The target is a bacterial DUF2249 domain-containing protein.

Target sequence: MSEIKKEPIEVPGATVPFFTYKIGETQYYEFDTSKCGPPEPMVNAMAGLKLIDGPDKKLVMINHKKPMGLLAKIEENYQIEEEALPDGRVKLVFGYKPGASEQAKLDDSHCEG

Starting binder: GEDDSMKVIKRIMRKPLKKFLKLVGIKNADEIVRLFEDKVKKYEFEVDDDEDDEEIYEKYYDKFEEIFFDVIMKIKKLKAEEEEEQ

Predicted starting complex, target first:
Amino acid sequence: MSEIKKEPIEVPGATVPFFTYKIGETQYYEFDTSKCGPPEPMVNAMAGLKLIDGPDKKLVMINHKKPMGLLAKIEENYQIEEEALPDGRVKLVFGYKPGASEQAKLDDSHCEG
Amino acid sequence: GEDDSMKVIKRIMRKPLKKFLKLVGIKNADEIVRLFEDKVKKYEFEVDDDEDDEEIYEKYYDKFEEIFFDVIMKIKKLKAEEEEEQ
Repeated sequence: MSEIKKEPIEVPGATVPFFTYKIGETQYYEFDTSKCGPPEPMVNAMAGLKLIDGPDKKLVMINHKKPMGLLAKIEENYQIEEEALPDGRVKLVFGYKPGASEQAKLDDSHCEG
Repeated sequence: GEDDSMKVIKRIMRKPLKKFLKLVGIKNADEIVRLFEDKVKKYEFEVDDDEDDEEIYEKYYDKFEEIFFDVIMKIKKLKAEEEEEQ
């Protein structure tokens, strides 16, 4: 009987509650936009991705459907694992992708004309 | 017609946009709304009178995500510029 205690956390830019918990050496940040339509899944995912600053952190997104538009925009910069939940929702786990995630942060601050 | 469908799409997308703009406190909201409406014009939408907002969101989910990505990137740029004024 292993229960993970999820603690609420404030995430700048989020529109739904976020929770955090640790499994082994990895800190997880989780949110659920399954009752939301665009742009809320994307807004919250992008807010949460800012927390993923190293391989010890992952973002968990629960949504009612696979967010193809979001994934097309960020899949080059993050490791993404997808799982179908028993109730039909989708669970996505975003992880740090060495080299590519650092490039995403540089693009965030870099001015290109 | 096209005007009727476009008005419906703008209405249903404007609500979540306003919610987000209020959350981040952007003072240039009119510029963001204009970007959103310009992006909406580039897509073809067909909306029946008997479709509710949820049905329309599901029908055009991927297109809405594309439009909001551009909006979010603009908001991010504006927030960065505001922080540089300090």

Every structure and binding outcome here is a computed prediction, not an assay result.

## Mutant 1: Y61F

Can Tyr61, on the binder's third helix, do without its hydroxyl? It lies against target Pro38 and Lys65 and hydrogen-bonds to Asn63.

Prediction: Y61F is expected to impair binding. The mutant has no reliable docked structure. Phenylalanine cannot make the Asn63 bond, which may matter in this sequence.

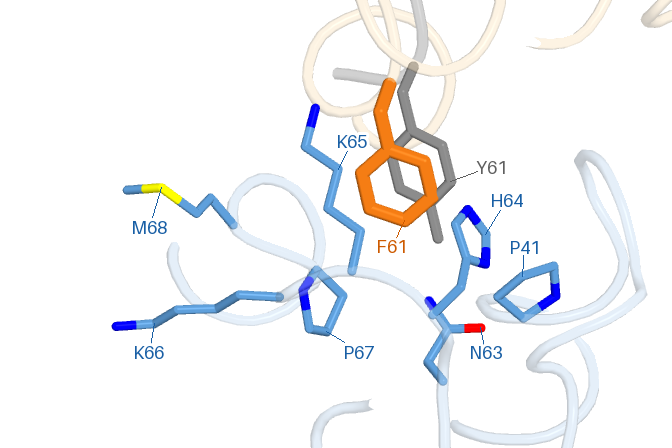
Y61F near target Asn63 and Lys65, with the old side chain gray, the new one orange and target residues blue. Each close-up shows one of several predicted models, with close polar atoms joined by dashes; a bond that most other predictions lack is treated as absent in the text.

## Mutant 2: E65K

What does reversing the charge of binder Glu65 do? This third-helix residue touches target Pro38, Met42, Pro67 and Gly69, and hydrogen-bonds to the backbone of Gly69 and Leu70.

Prediction: The effect is negative, and the binder's placement becomes uncertain. Lysine may be a poor partner for backbone groups that suit a hydrogen-bond acceptor.

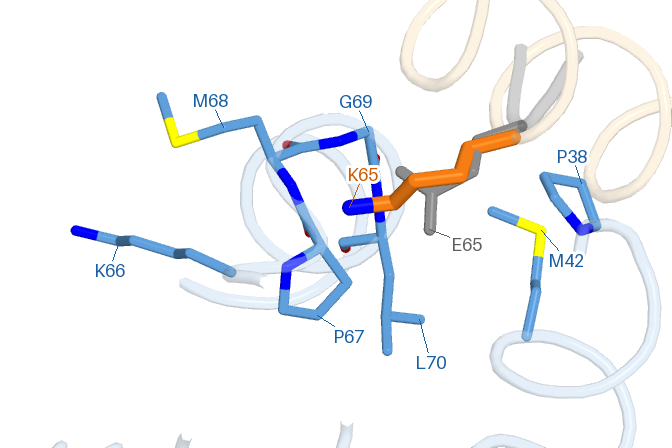
E65K overlaid on the parent's pose, near target Met42, Gly69 and Leu70.

## Mutant 3: E65N

Can a neutral amide stand in for Glu65 against the same target backbone?

Prediction: E65N is a poorer predicted binder, again without a dependable pose. Asparagine is polar but perhaps too short for the site.

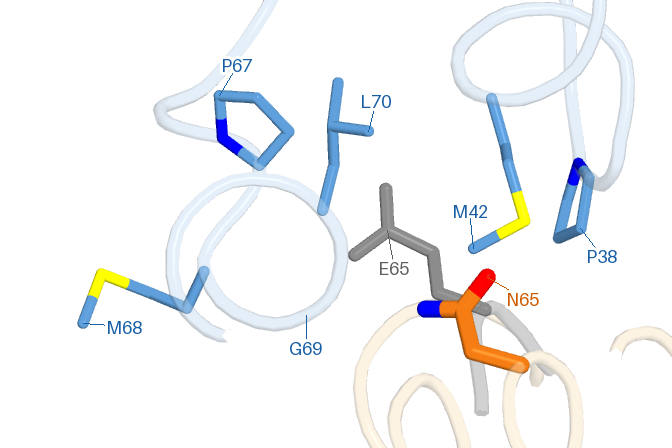
E65N near target Pro38, Met42 and Gly69.

## Mutant 4: E65Y

How does a tyrosine ring fare where Glu65 meets target Pro38 and Met42?

Prediction: The mutation is computed to be unfavorable. No convincing complex emerges, possibly because tyrosine is too large here.

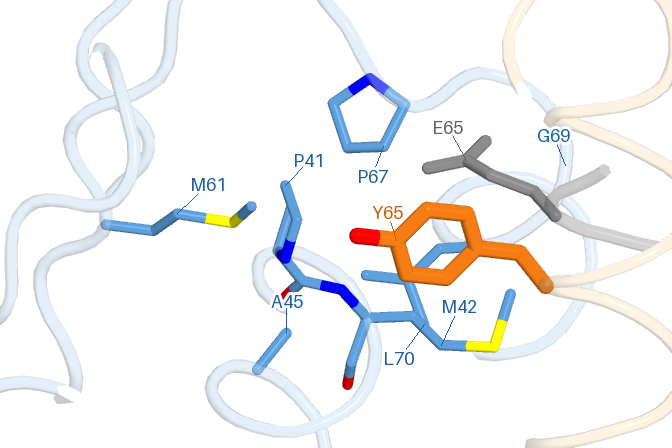
E65Y near target Met42, Pro67 and Leu70.

## Mutant 5: Y57W

What happens when binder Tyr57, resting on target Gly37 and Pro38 from the third helix, becomes tryptophan?

Prediction: Binding is expected to stay about the same, so the parent sequence stands. Trp57 keeps the Pro38 contact but not Gly37, suggesting that either ring can cover the proline.

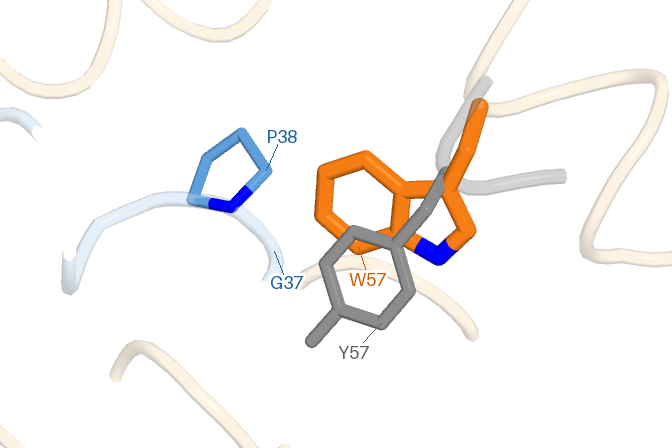
Y57W beside target Gly37 and Pro38.

## Mutant 6: M73S

Does shortening Met73 matter? It sits on the binder's third helix without a lasting target contact.

Prediction: The effect is neutral, and the mutation is left behind. Ser73 makes no lasting contact either. Binder Phe68 and Phe69 gain some packing, to no evident benefit.

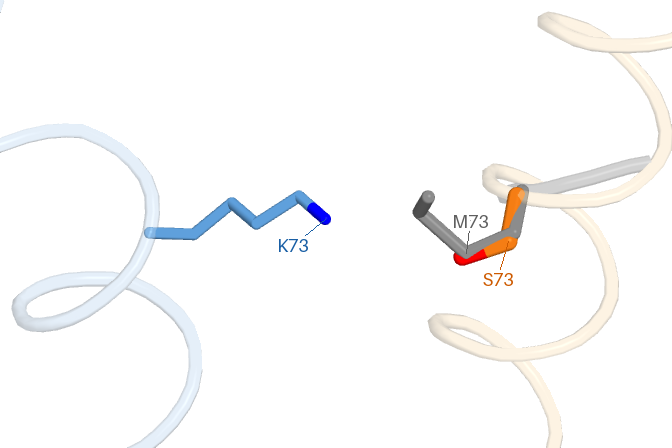
M73S near target Lys73, with the old binder overlaid on the new pose.

## Mutant 7: K76S

How much rests on the salt bridge between Lys76, farther along the binder's third helix, and target Asp108?

Prediction: K76S is computed to bind about as well and is not kept. Serine loses the contact, while binder Asp70 pairs with target Lys73. The original bridge may be worth little, or the new one may compensate.

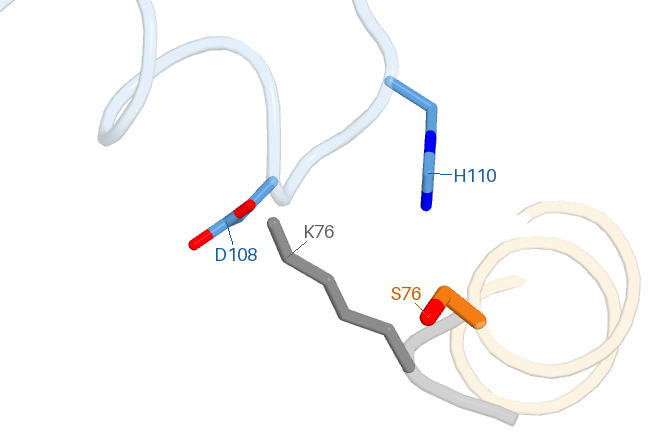
K76S near target Asp108 and His110.

## Mutant 8: D62M

What if binder Asp62, which only grazes target Met68 and Gly69 from the third helix, becomes methionine?

Prediction: D62M is expected to be a weaker binder, with no trustworthy pose. The aspartate's marginal contacts do not explain this.

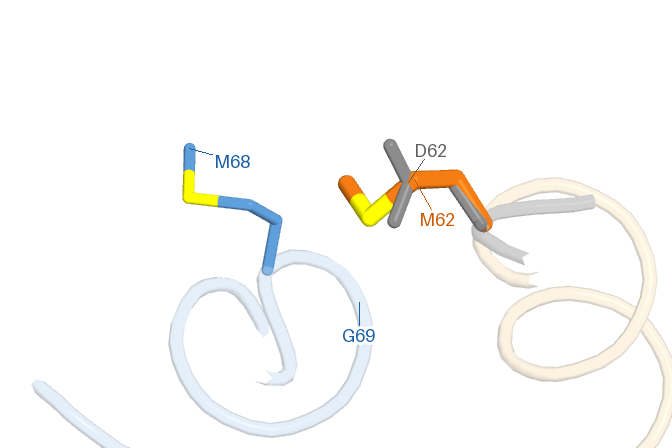
D62M overlaid on the parent's pose, beside target Met68 and Gly69.

## Mutant 9: E65H

Can histidine replace Glu65, with its packing and its bonds to the target backbone at Gly69 and Leu70?

Prediction: Binding is essentially unchanged, and glutamate stays. His65 lacks those bonds but lies against target Pro38, Pro41 and Met42. Its compact ring may offset the loss through packing in a way that lysine, asparagine and tyrosine cannot.

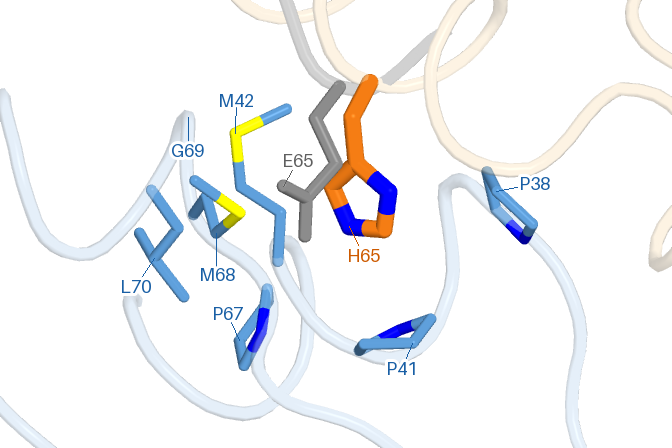
E65H among target Pro38, Pro41 and Met42.

## Mutant 10: F20Y

What comes of adding a hydroxyl to Phe20, which touches target Val43 from the binder's first helix?

Prediction: F20Y is predicted to improve binding and joins the parent sequence. Tyr20 still touches Val43 and adds no contact, so the reason is unclear. A hydroxyl may simply suit a partly exposed position.

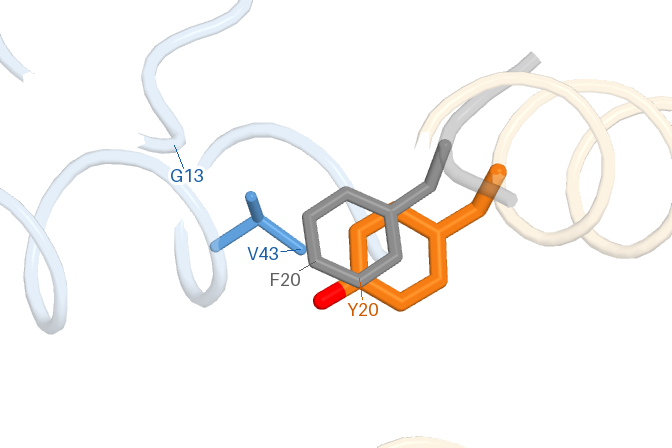
F20Y near target Gly13 and Val43.

## Mutant 11: K18L and F68W

How do leucine at 18 and tryptophan at 68 fare together? Binder Lys18, on the first helix, has no steady target contact, while Phe68, on the third, covers target Pro38 and Pro39.

Prediction: The effect is positive, and both mutations carry forward. Trp68 keeps the prolines and adds Met42, while Leu18 stays off the target. Nearby contacts shift, and binder Lys19 loses its salt bridge to target Glu40. Broader hydrophobic coverage is a plausible cause, but neither mutation is tested alone.

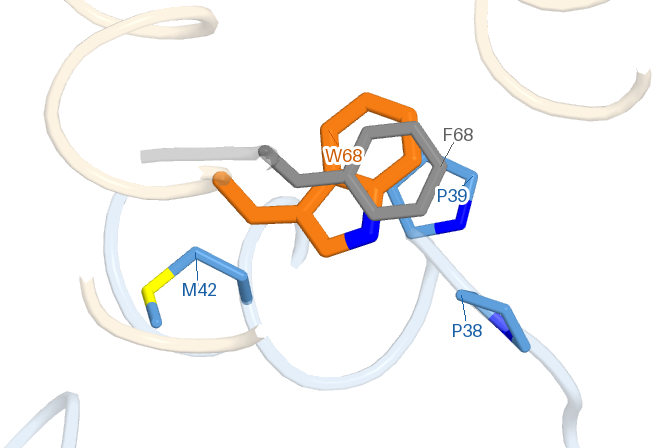
F68W against target Pro38, Pro39 and Met42.

## Mutant 12: E58R and Y61W

What about arginine and tryptophan one turn apart on the third helix? Binder Glu58 hydrogen-bonds to target His64 and forms a salt bridge with Lys65. Tyr61 touches both and bonds to Asn63.

Prediction: This is a far poorer predicted binder, with no credible docking. Arginine may repel Lys65, and tryptophan may crowd the loop, though the two effects cannot be separated.

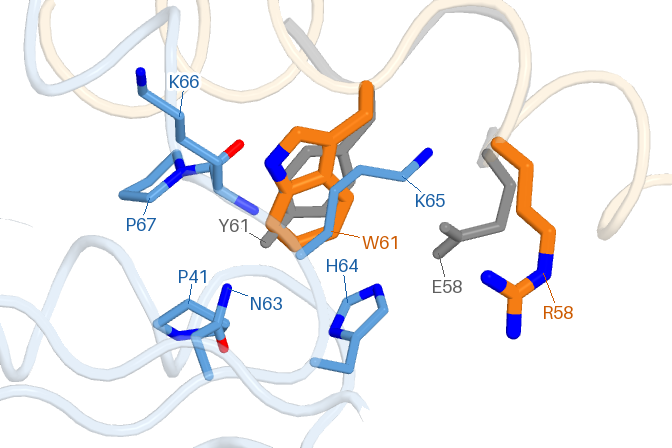
E58R and Y61W overlaid on the parent's pose, near target Asn63, His64 and Lys65.

## Mutant 13: P16F

What does phenylalanine do in place of Pro16, the binder's first-helix contact with target Pro38?

Prediction: P16F is computed to be unfavorable. Phe16 still meets Pro38, but binder Trp68 loses target Met42, and Glu65 its bond to the target's Met68 backbone. The larger ring may nudge the third helix out of place.

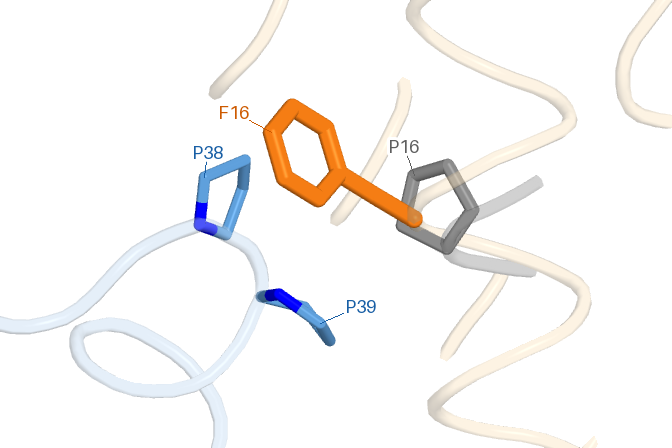
P16F beside target Pro38 and Pro39.

## Mutant 14: E58P and E66D

What follows from changing two third-helix glutamates? Binder Glu58 engages target His64 and Lys65, and Glu66 lies against Gly69 and Lys73.

Prediction: The pair is expected to impair binding. Asp66 forms a salt bridge with target Lys73, but Pro58 has no steady contact, and binder Tyr61 loses its Asn63 bond. Those losses probably outweigh the gain, and proline may strain the helix, though neither mutation is isolated.

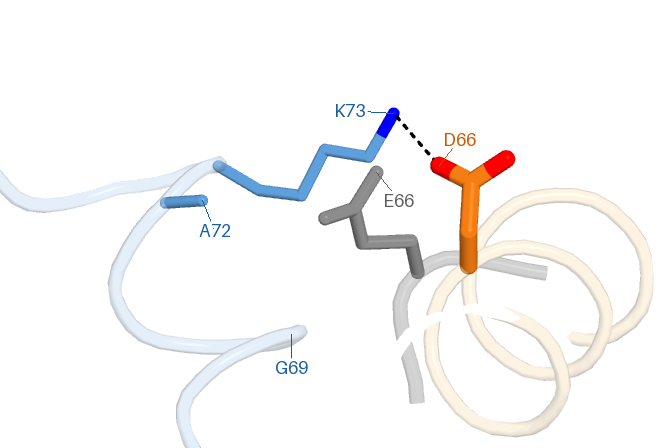
E66D near target Gly69, Ala72 and Lys73.

## Mutant 15: S5N

Does it matter if Ser5, on the binder's first helix and clear of the target, becomes asparagine?

Prediction: The effect is negative. Asn5 also stays clear, yet binder Glu65 loses its bonds to the target backbone at Met68 and Gly69. The contacts do not reveal how the change travels that far.

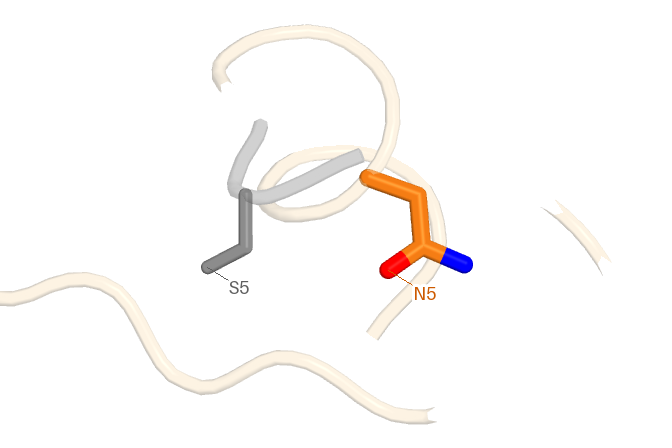
S5N with the old binder overlaid on the new pose, and no target residue close enough to draw.

## Mutant 16: K76F

What does an aromatic ring do at position 76? In the current parent sequence, binder Lys76 sits close to the like charge of target Lys50.

Prediction: K76F is expected to be a much stronger binder and becomes the parent sequence. Phe76 settles onto target Met46, Ala47 and the side chain of Lys50, probably trading repulsion for hydrophobic packing. Elsewhere, binder Tyr20 and Tyr61 gain hydrogen bonds to the target backbone, while Glu58 loses its bond to His64.

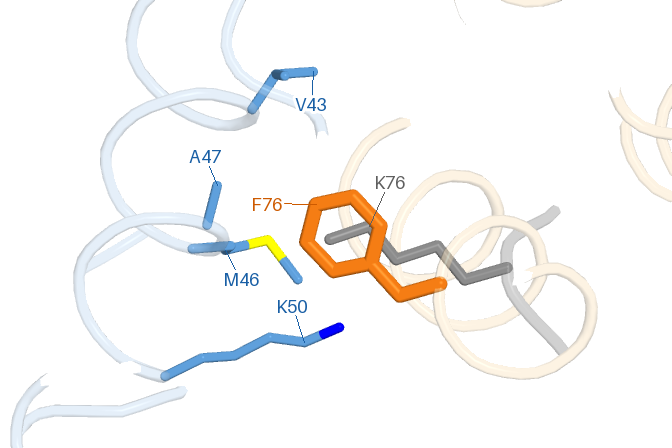
K76F against target Met46, Ala47 and Lys50.

## Mutant 17: F76N

Would a small, uncharged amide serve where Phe76 covers target Met46, Ala47 and Lys50?

Prediction: F76N is predicted to impair binding. Asn76 only brushes target Met46, Lys50 and Leu106, and the tyrosines' new backbone bonds to Gly13 and Met68 disappear. Together with the neutral K76S result, this suggests that the ring's packing matters beyond the removal of charge.

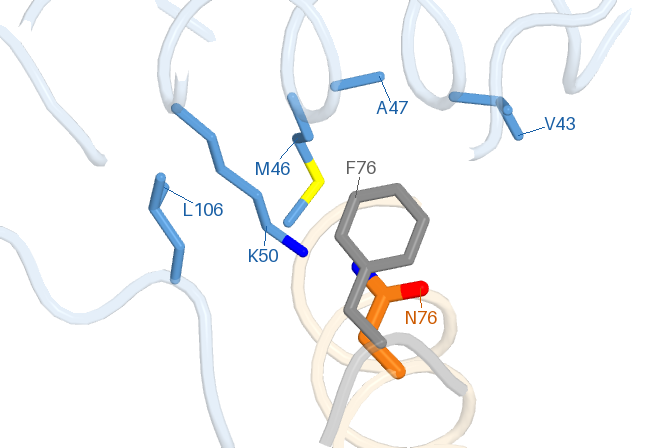
F76N near target Met46, Lys50 and Leu106.

## Mutant 18: D62V

How does valine fare in place of binder Asp62, which now has no steady target contact?

Prediction: D62V is a poorer predicted binder. Val62 reaches target Met68, but neighboring binder Tyr61 trades its bonds to the backbone of Met68 and Gly69 for one to Lys66. As with methionine, a hydrophobic residue here may unsettle how the helix sits.

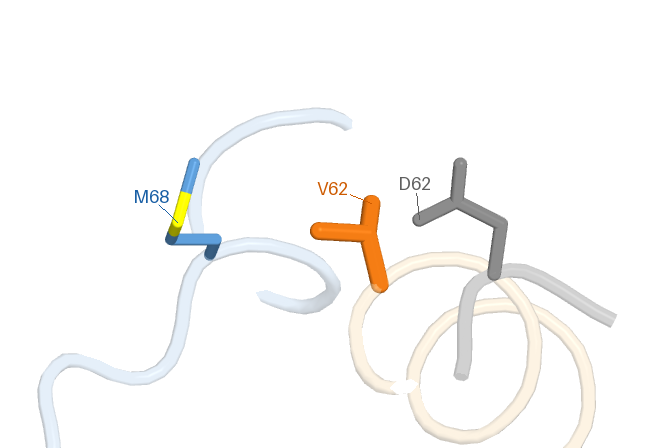
D62V beside target Met68.

## Mutant 19: Y61F

What does removing the Tyr61 hydroxyl do in the current parent sequence? This binder residue now lies against target Met68 and Gly69 and hydrogen-bonds to their backbone.

Prediction: Binding is computed to be about the same, so tyrosine stays. Phe61 keeps the packing without the bonds. The same mutation is unfavorable in the starting design, so the remodelled interface may depend less on this hydroxyl.

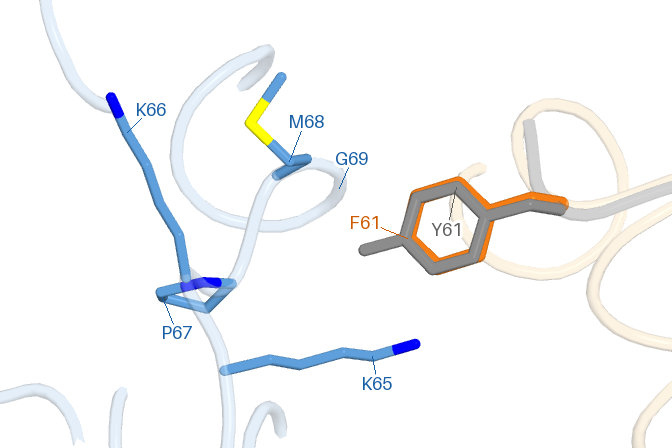
Y61F near target Pro67, Met68 and Gly69.

## What this target wants

The best design is mutant 16, which carries K18L, F20Y, F68W and K76F and is a far better predicted binder than the start.

Final sequence: GEDDSMKVIKRIMRKPLLKYLKLVGIKNADEIVRLFEDKVKKYEFEVDDDEDDEEIYEKYYDKFEEIWFDVIMKIFKLKAEEEEEQ

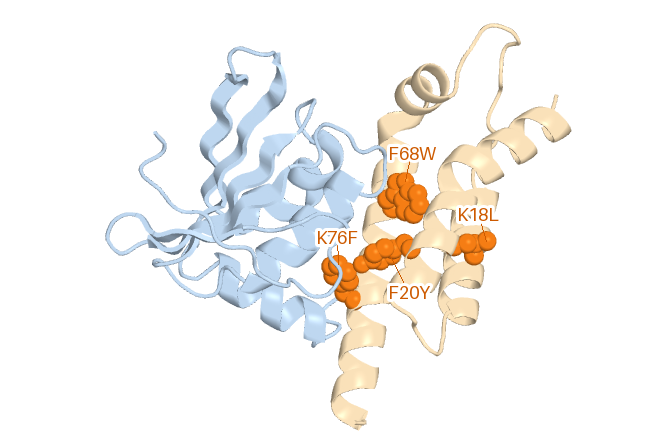
The final complex, with the target pale blue, the binder pale orange and side chains that differ from the start as orange spheres.

The predictions favor a hydrophobic face on the binder's third helix. Trp68, Phe69, Ile72, Met73 and Phe76 cover the target from Pro39 through Met42, Val43 and Met46 to Lys50. Position 76 gives the clearest lesson, with phenylalanine preferred to lysine or asparagine. On the first helix, tyrosine is favored at 20, where it ends up against target Thr15 and Val43 and bonded to the Gly13 backbone.

Beside the target's loops, the predictions support keeping a ring at binder positions 57 and 61 and glutamate at 58, opposite target Lys65. Position 65 accepts glutamate or histidine, but not lysine, asparagine or tyrosine. Also disfavored are methionine or valine at 62, phenylalanine at 16, asparagine at 5, and the pairs E58R with Y61W and E58P with E66D. An added contact helps little in these models when neighboring ones are lost.